# Reading a minibinder interface on cytochrome c

The target is a cytochrome c, with this sequence: MRILNRRFGLLMVAAFGCVFAGGCKPLPPSKPAALWSPEEARGAQVYQAYCAKCHYPTTTRGMKGPGLQAITKVKAMPSGAPPTDERLTATILRGRGMMPATQLTDDQLQDLLAYLHSL

The starting design is a 68-residue minibinder: MSAEEIVEKLKKFRKENPKPSYRKLFLFIEDEFGGDIDEEVSDDIMEIIMKQPENADKLLEELLKKNQ

Co-folded model of the target and the binder:
């Protein structure tokens, strides 16, 4: 109730400009499962086994961790790092904060990275 | 470990593994240099080796000298 004086609390119009000045474009939709390559389909299985319990794949909605829609297309991951394959690899294998390290084979990691690019 | 020693180990790894997987490269760096270099430097090493293999030896020398 008391953001400003009671009569001037509606002068939050300046906040509109700051929101639009962020310049955020809508994130692209994820690739439909019907269009997955075999590598992406295998990656989806790896994702289901190791990631899905904490991460929604095709939305930005959070769970235990953030949603991963368009994770390879954003400017920065939640860590602040660019979403390159080497940095995604490091995050997955090393873990970060509440995200545990995940042990994957070479093939599982390659397939998972391909799937992440489809989100 | 000195910057020169790290560079020499990376050159040897690259000679033995000219096309490493992301996993193999990550584990090598963590096993050999974990605790000696920052995570950001580790990630930069991986990016150089995977994205710029033709220039990697020079870029690694520059990176590790700057971070020594």
């Amino acid at each position: 109730m008391r953001i400003l004086n009671r009569r001037f609390g509606l002068l939050m119009v300046a906040a509109f400009g700051c929101v639009f000045a962020g310049g955020c474009k809508p994130l692209p939709p994820s690739k439909p499962a019907a269009l997955w390559s075999p590598e992406e389909a295998r990656g989806a299985q790896v994702y289901q086994a190791y990631c899905a319990k904490c991460h929604y794949p095709t939305t930005t909605r959070g769970m235990k961790g953030p949603g991963l829609q368009a994770i390879t297309k954003v400017k920065a991951m939640p860590s602040g790092a660019p979403p390159t394959d080497e940095r995604l690899t490091a995050t997955i294998l090393r873990g970060r904060g509440m995200m545990p390290a995940t042990q994957l084979t070479d093939d599982q990691l390659q397939d998972l990275l391909a799937y992440l690019h489809s989100l | 470990m000195s910057a020169e020693e790290i560079v020499e180990k990376l050159k040897k790894f690259r000679k033995e593994n000219p096309k490493p997987s992301y996993r193999k490269l990550f584990l090598f760096i963590e096993d050999e240099f974990g605790g000696d270099i920052d995570e950001e430097v580790s990630d930069d090493i991986m990016e150089i080796i995977m994205k710029q293999p033709e220039n990697a030896d020079k870029l690694l020398e520059e990176l590790l000298k700057k971070n020594q």

The binder rests its second and third helices against two target helices and the neighbouring loops. From the second helix, Tyr22 meets the target's Asp85, Glu86 and Thr89, Arg23 reaches the loop at Leu104, and Phe26 covers Ala90, Leu93 and Arg94. The third helix presents acidic side chains to the target's Arg87 and Arg94, and a lysine to Glu86. Throughout, residues numbered above 68 belong to the target, and all mutations are in the binder.

Every structure and outcome here comes from computation, and none from measurement. Each round mutates the incumbent, the best design so far, and is judged against it.

## Round 1: glutamate 39 to aspartate

Glu39, on the third helix, lies against the target's Arg94 and forms a salt bridge with it. Predicted binding is essentially unchanged, so the starting design remains the incumbent. Asp39 makes the same contacts, which suggests that a shorter acid reaches this flexible arginine equally well.

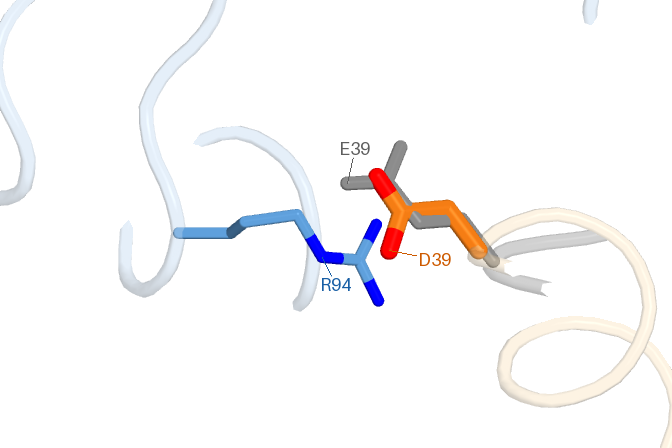
Glutamate 39 to aspartate beside Arg94, with the old side chain gray, the new one orange and target residues blue. Each close-up shows one of several predicted models, with close polar atoms joined by dashes; the description keeps to bonds found in a majority of the models.

## Round 2: methionine 46 to phenylalanine

Met46, also on the third helix, touches the target's Glu86. The mutation improves predicted binding and is carried forward. Phe46 contacts both Asp85 and Glu86, and the binder settles into a different position, with Tyr22 leaving Glu86 and Thr89 for Leu109 and Gln110. A broad, rigid ring may cover the start of this target helix better than methionine does, though the rearrangement could also contribute.

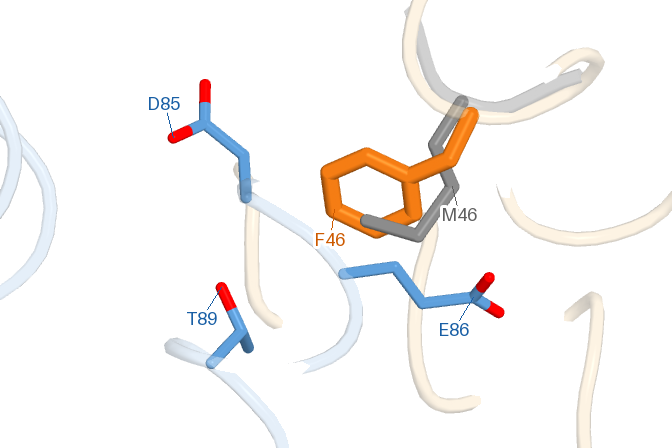
Methionine 46 to phenylalanine near Asp85, Glu86 and Thr89, with the old binder laid onto the new pose.

## Round 3: arginine 23 to methionine, glutamate 39 to glutamine

In the incumbent, Arg23 touches the target's Leu93, hydrogen-bonds to the Leu104 backbone and pairs with Asp106. Glu39 now forms its salt bridge with Arg87.

Predicted binding is sharply reduced, and both mutations are dropped. The binder can no longer be placed reliably. Methionine cannot reproduce arginine's polar contacts, and glutamine lacks glutamate's charge, but their effects cannot be separated here.

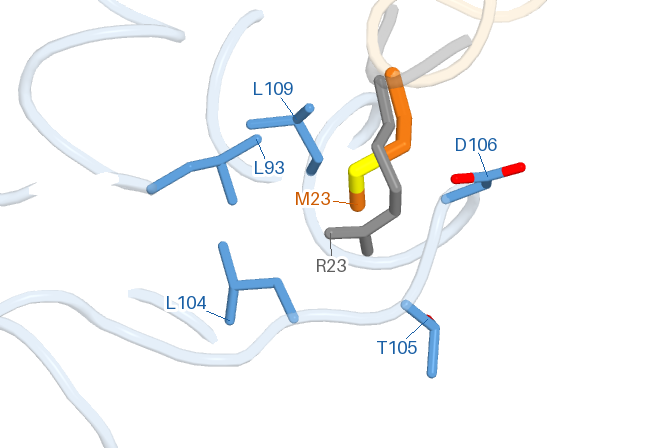
Arginine 23 to methionine among Leu93, Leu104, Thr105 and Asp106.

## Round 4: phenylalanine 26 to tryptophan

Phe26, on the second helix, sits against the target's Thr89, Ala90, Leu93 and Arg94. With tryptophan, predicted binding is greatly reduced, and Phe26 stays. Trp26 touches the same residues, so the contacts do not explain the loss. Perhaps the larger ring fits this patch less comfortably.

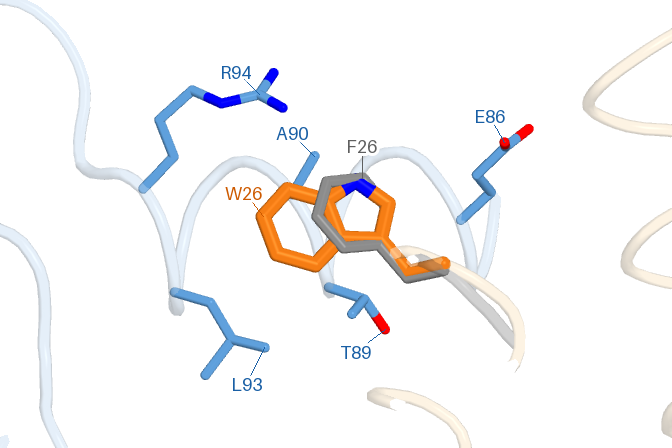
Phenylalanine 26 to tryptophan facing Thr89, Ala90, Leu93 and Arg94.

## Round 5: phenylalanine 26 to arginine

The same phenylalanine, covering the target's Ala90, Leu93 and their neighbours, now gives way to a charged side chain. Predicted binding is again strongly reduced, and the incumbent stands. No dependable binding arrangement emerges. Arginine would bring positive charge onto a largely nonpolar patch beside Arg94. Together with tryptophan, it suggests that both size and chemistry matter here.

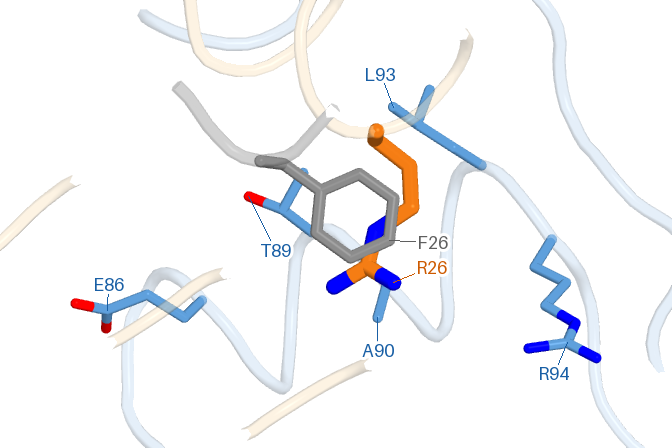
Phenylalanine 26 to arginine facing Thr89, Ala90, Leu93 and Arg94.

## Round 6: leucine 27 to phenylalanine

Leu27, on the second helix, only grazes the target's Arg94. This mutation reduces predicted binding and is not kept. Phe27 just brushes Leu93 instead, so the added bulk finds little new surface. Such marginal contacts leave the cause of the decline unclear.

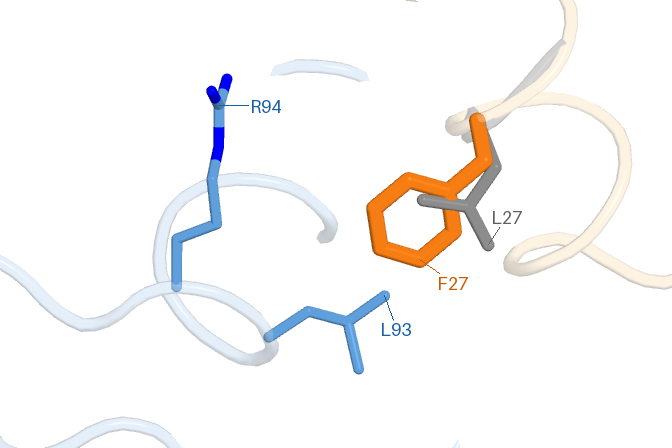
Leucine 27 to phenylalanine near Leu93 and Arg94.

## Round 7: phenylalanine 46 to lysine

Phe46 rests against the target's Asp85 and Glu86. Predicted binding is reduced by a wide margin, so the phenylalanine remains. The model finds no convincing placement for the variant. Although lysine complements both acids in charge, the order of phenylalanine, then methionine, then lysine suggests that this position needs nonpolar surface. A contact with an acidic residue does not always call for a basic partner.

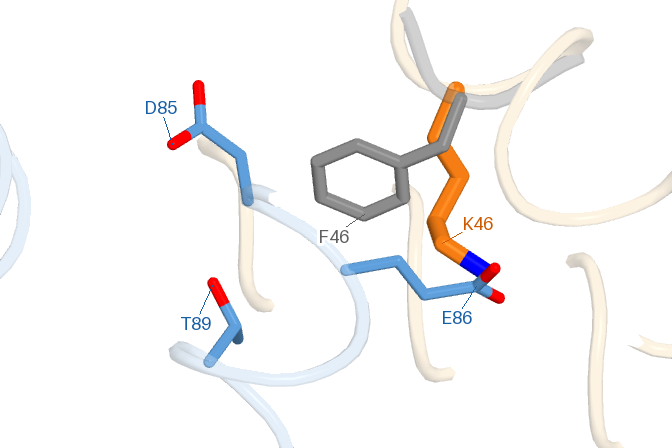
Phenylalanine 46 to lysine near Asp85, Glu86 and Thr89, with the variant laid onto the earlier pose.

## Round 8: glutamate 30 to tyrosine, glutamate 39 to serine

Glu30, on the second helix, forms a salt bridge with the target's Arg94, and Glu39 forms one with Arg87. Together the mutations greatly reduce predicted binding, and neither is retained. The binder's position becomes uncertain. Losing both acids at once may matter, as may tyrosine's bulk, but nothing shows that either salt bridge is itself essential.

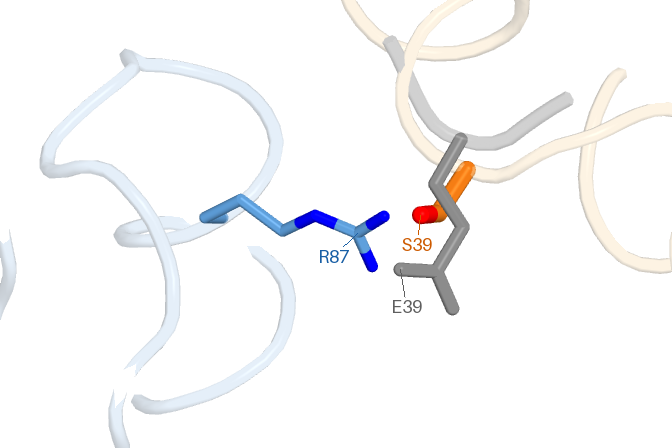
Glutamate 39 to serine beside Arg87.

## Round 9: lysine 51 to asparagine

Lys51, on the third helix, pairs with the target's Asp85. Predicted binding is heavily reduced, and Lys51 stays. The variant has no well-defined docking position. Asparagine is short and neutral, so it probably cannot replace a long cation reaching toward this acidic end of the target helix.

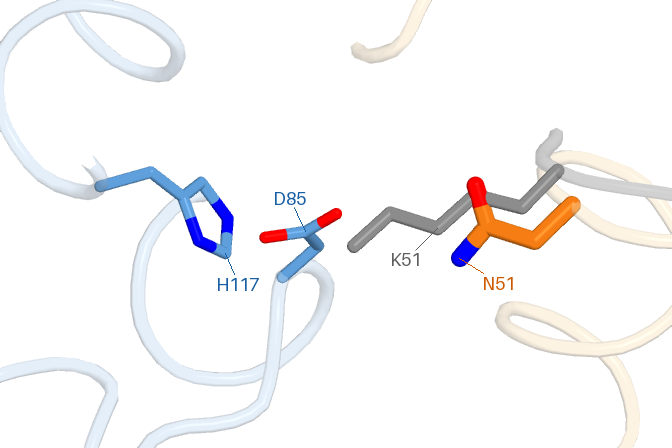
Lysine 51 to asparagine near Asp85 and His117.

## Round 10: glutamate 39 to arginine, aspartate 43 to asparagine

Both acids form salt bridges with the target's Arg87. Asp43 also hydrogen-bonds to Thr84 and, through a backbone contact, to Glu86, whose negative charge lies nearby.

The result is a large reduction in predicted binding, and the pair is discarded. The complex cannot be modelled with confidence. Reversing one charge and removing the other plausibly makes this face unwelcoming to Arg87, though neither mutation can be blamed alone.

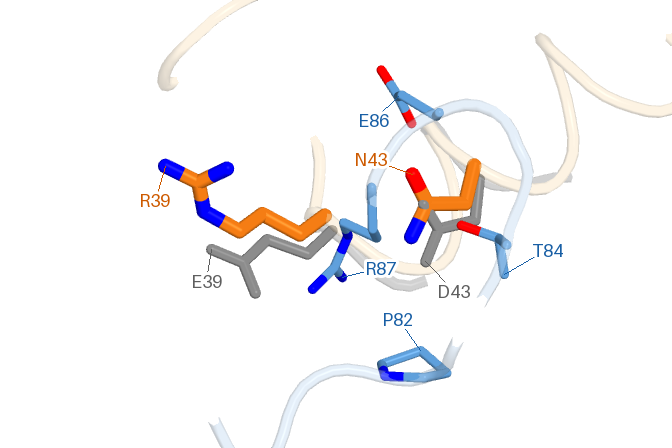
Aspartate 43 to asparagine and glutamate 39 to arginine near Thr84, Glu86 and Arg87, with the variant laid onto the earlier pose.

## Round 11: serine 21 to arginine

Ser21, in the loop before the second helix, touches and hydrogen-bonds to the target's Asp106. Predicted binding is improved, and Arg21 joins Phe46 in the incumbent. The arginine lies along Asp106 and Gln110 and forms a salt bridge with Asp107, while Tyr22 gains hydrogen bonds to Asp85 and Gln110. A long, positive side chain likely suits this acidic spot because it reaches a partner that serine cannot.

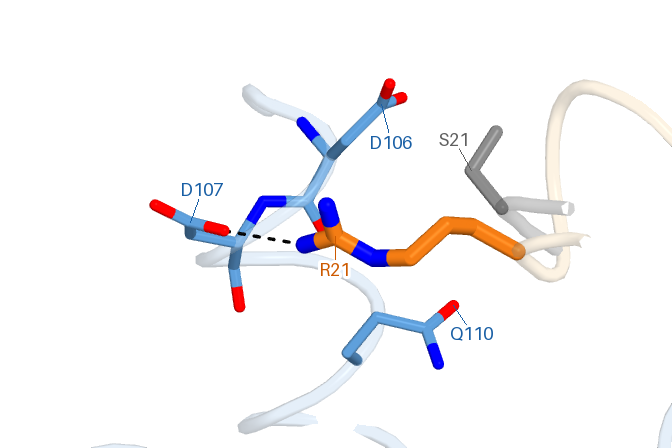
Serine 21 to arginine beside Asp106, Asp107 and Gln110.

## Round 12: glutamate 39 to threonine, methionine 50 to histidine

Glu39 pairs with the target's Arg87, while Met50, further along the third helix, has no consistent partner on the target. The combination improves predicted binding, and both mutations are carried forward.

The binder moves again. Thr39 rests against Arg94, His50 touches and hydrogen-bonds to Glu86, and Tyr22 returns to Glu86 and Thr89. The new histidine contact is a plausible source of the gain, but the credit belongs to the pair. Position 39 evidently need not be acidic in this setting.

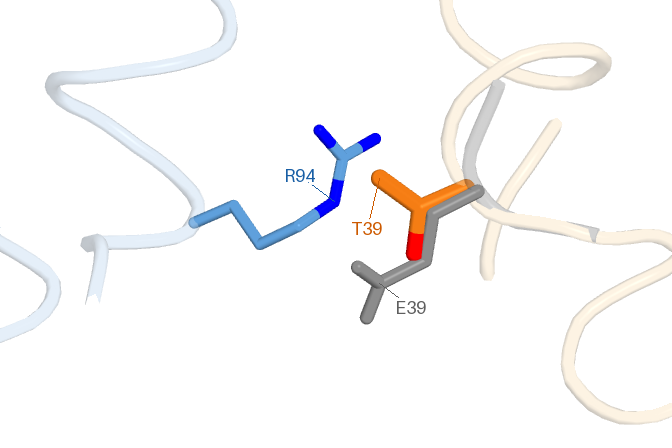
Glutamate 39 to threonine beside Arg94, with the old binder laid onto the new pose.

## Round 13: tyrosine 22 to arginine

Tyr22 spans both target helices, touching Asp85, Glu86, Thr89 and Leu113 and making a backbone hydrogen bond with Asp106. Predicted binding is drastically reduced, and the tyrosine is kept. No trustworthy complex results. Despite the nearby acids, arginine probably cannot replace the flat ring that lies against Thr89 and Leu113.

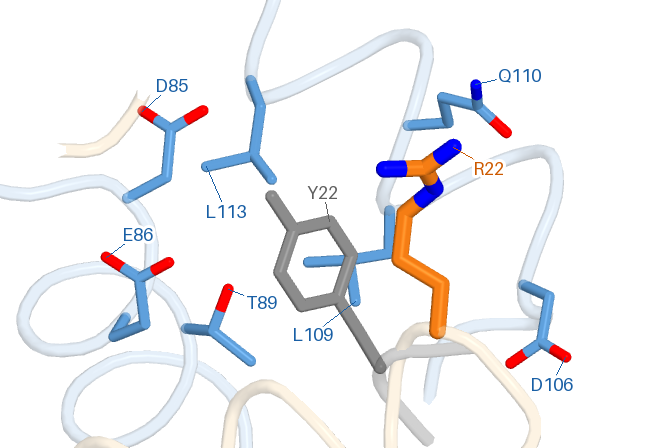
Tyrosine 22 to arginine among Asp85, Glu86, Thr89, Asp106 and Leu113.

## Round 14: arginine 23 to phenylalanine

Arg23 lies against the target's Thr105 and makes a backbone hydrogen bond with Asp106. The substitution strongly reduces predicted binding, leaving the incumbent in place. The binder's placement is unresolved. A rigid, nonpolar ring seems poorly matched to a loop that offers backbone oxygens and an adjacent acid.

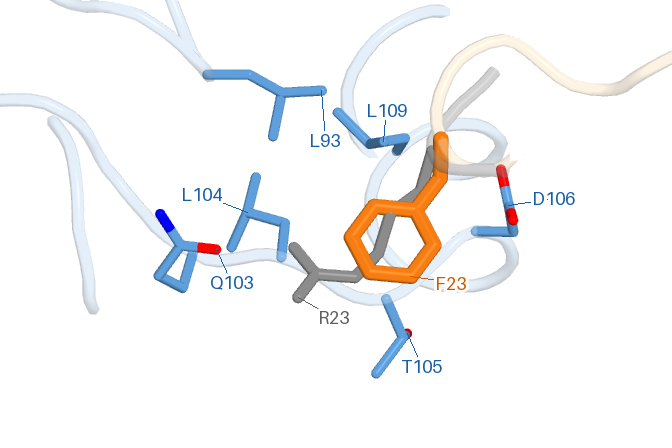
Arginine 23 to phenylalanine near Leu104, Thr105 and Asp106, with the variant laid onto the earlier pose.

## Round 15: glutamate 30 to arginine, threonine 39 to asparagine

Glu30 forms a salt bridge with the target's Arg94, and Thr39 touches that same arginine. Predicted binding is improved, and both mutations enter the incumbent.

Arg30 makes no persistent contact with the target. Asn39 stays against Arg94 and adds a hydrogen bond to it, while the binder's Lys24 gains a backbone hydrogen bond with Asp106. The amide may be a better partner for Arg94, although neither mutation is tested alone. The Glu30 salt bridge proves dispensable in this combination.

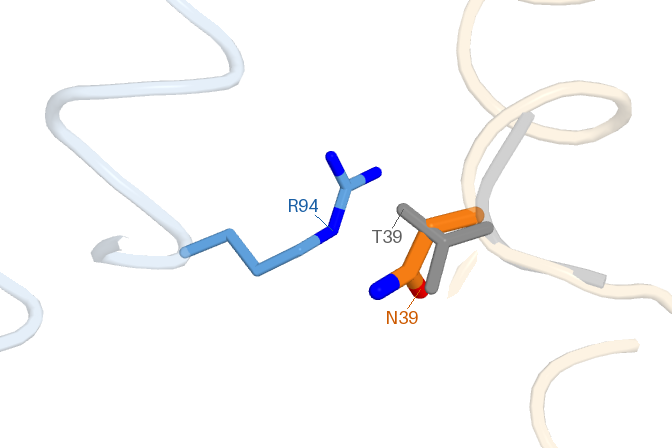
Threonine 39 to asparagine beside Arg94.

## Round 16: glutamate 47 to arginine

Glu47, on the third helix, hydrogen-bonds to the target's Thr84 and pairs with Arg87, but also touches the similarly charged Glu86. Reversing its charge greatly reduces predicted binding, so Glu47 remains.

Arg47 keeps only the contact with Glu86. The binder's Asp43 picks up a salt bridge with Arg87, but Asn39 loses its hydrogen bond to Arg94. The links from Glu47 to Thr84 and Arg87 apparently outweigh any repulsion from Glu86.

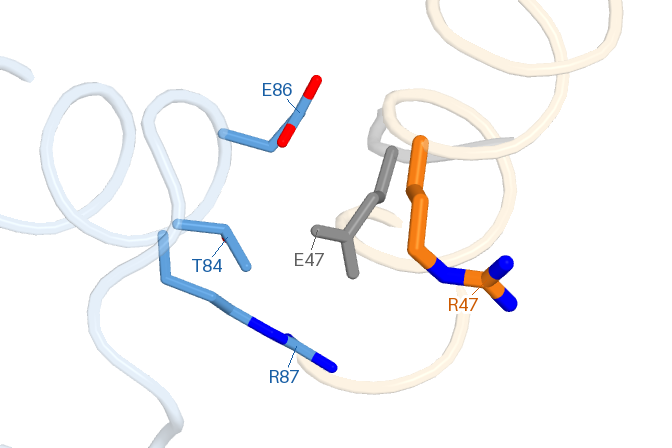
Glutamate 47 to arginine among Thr84, Glu86 and Arg87.

## Round 17: arginine 23 to glutamine, histidine 50 to asparagine

Arg23 touches the target's Thr105 and makes backbone hydrogen bonds with Leu104 and Asp106. His50 touches and hydrogen-bonds to Glu86. Predicted binding is far lower with these mutations, and both are set aside.

Gln23 preserves the hydrogen bonds but trades Thr105 for Leu93. Asn50 still touches Glu86 without bonding to it, and Lys51 loses its salt bridge to that residue. Either the missing charge at position 23 or the altered contacts around Glu86 could be responsible.

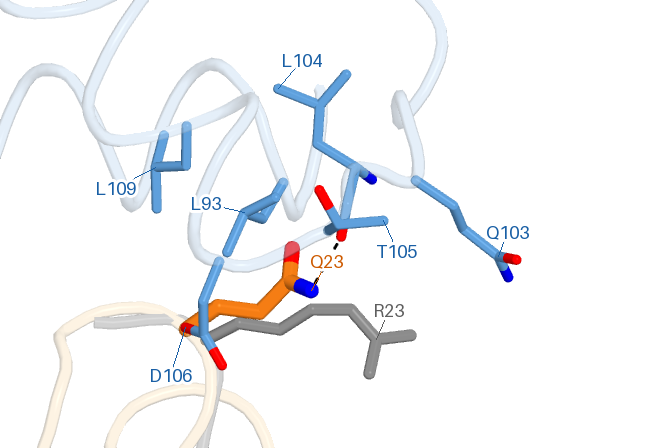
Arginine 23 to glutamine near Leu93, Leu104, Thr105 and Asp106.

## Round 18: arginine 23 to glutamate

Arg23 again starts from its contacts with the target's Leu104, Thr105 and Asp106. Predicted binding is severely reduced, and the arginine stays. The variant yields no credible bound arrangement. Glutamate cannot donate a hydrogen bond to a backbone oxygen and may repel Asp106. Every variant lacking Arg23 fares poorly, consistent with a need for a long, positive hydrogen-bond donor.

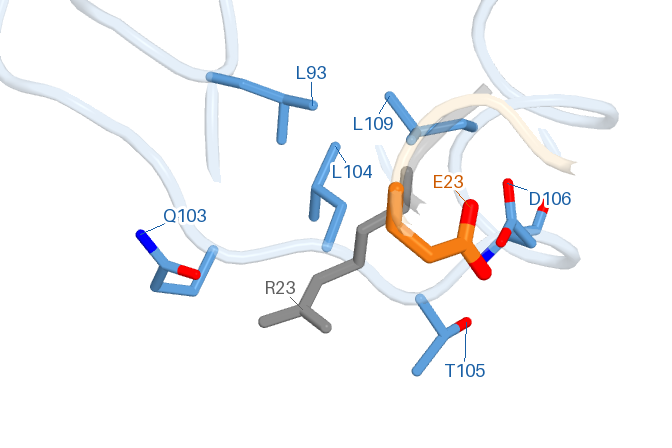
Arginine 23 to glutamate near Leu104, Thr105 and Asp106, with the variant laid onto the earlier pose.

## The resulting design

The best design overall is the incumbent from round 15: MSAEEIVEKLKKFRKENPKPRYRKLFLFIRDEFGGDIDNEVSDDIFEIIHKQPENADKLLEELLKKNQ

It differs from the start at Arg21, Arg30, Asn39, Phe46 and His50. Its predicted binding is greatly improved, and its interface is modelled with confidence.

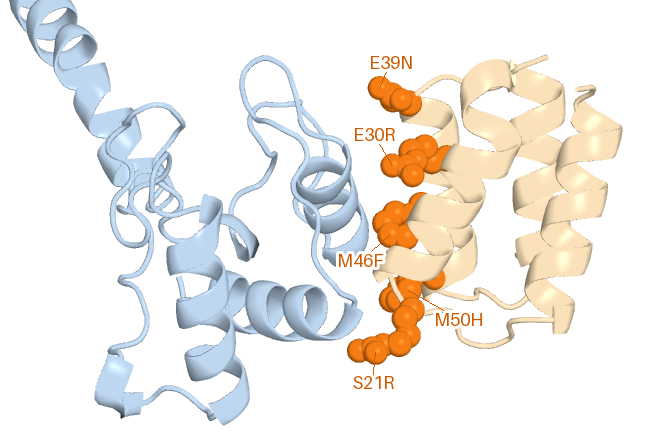
The whole final complex, with the target pale blue, the binder pale orange and the side chains that differ from the start as orange spheres.

## What this target wants from a binder

The predictions favor an aromatic centre: Tyr22 between the two target helices, Phe26 over Ala90, Leu93 and Arg94, and Phe46 against Glu86, Thr89 and Ala90. They disfavor positive side chains at all three positions, even beside target acids, and also disfavor larger rings at positions 26 and 27.

Around that centre, they favor matched polar partners. Arg21 reaches the target's Asp107, Arg23 holds the loop from Leu104 to Asp106, and Lys51 pairs with Glu86. Glu47 engages Thr84 and Arg87, while Asp43 and Asp44 face Arg94 and Arg87, although neither aspartate is tested alone. His50 at Glu86 and Asn39 at Arg94 offer useful-looking hydrogen bonds, but each arrives with a second mutation. Positions 30 and 39 can do without their acids in the right combination. The changes to avoid, by these predictions, are replacing Arg23, neutralizing Lys51 and reversing the charge of Glu47.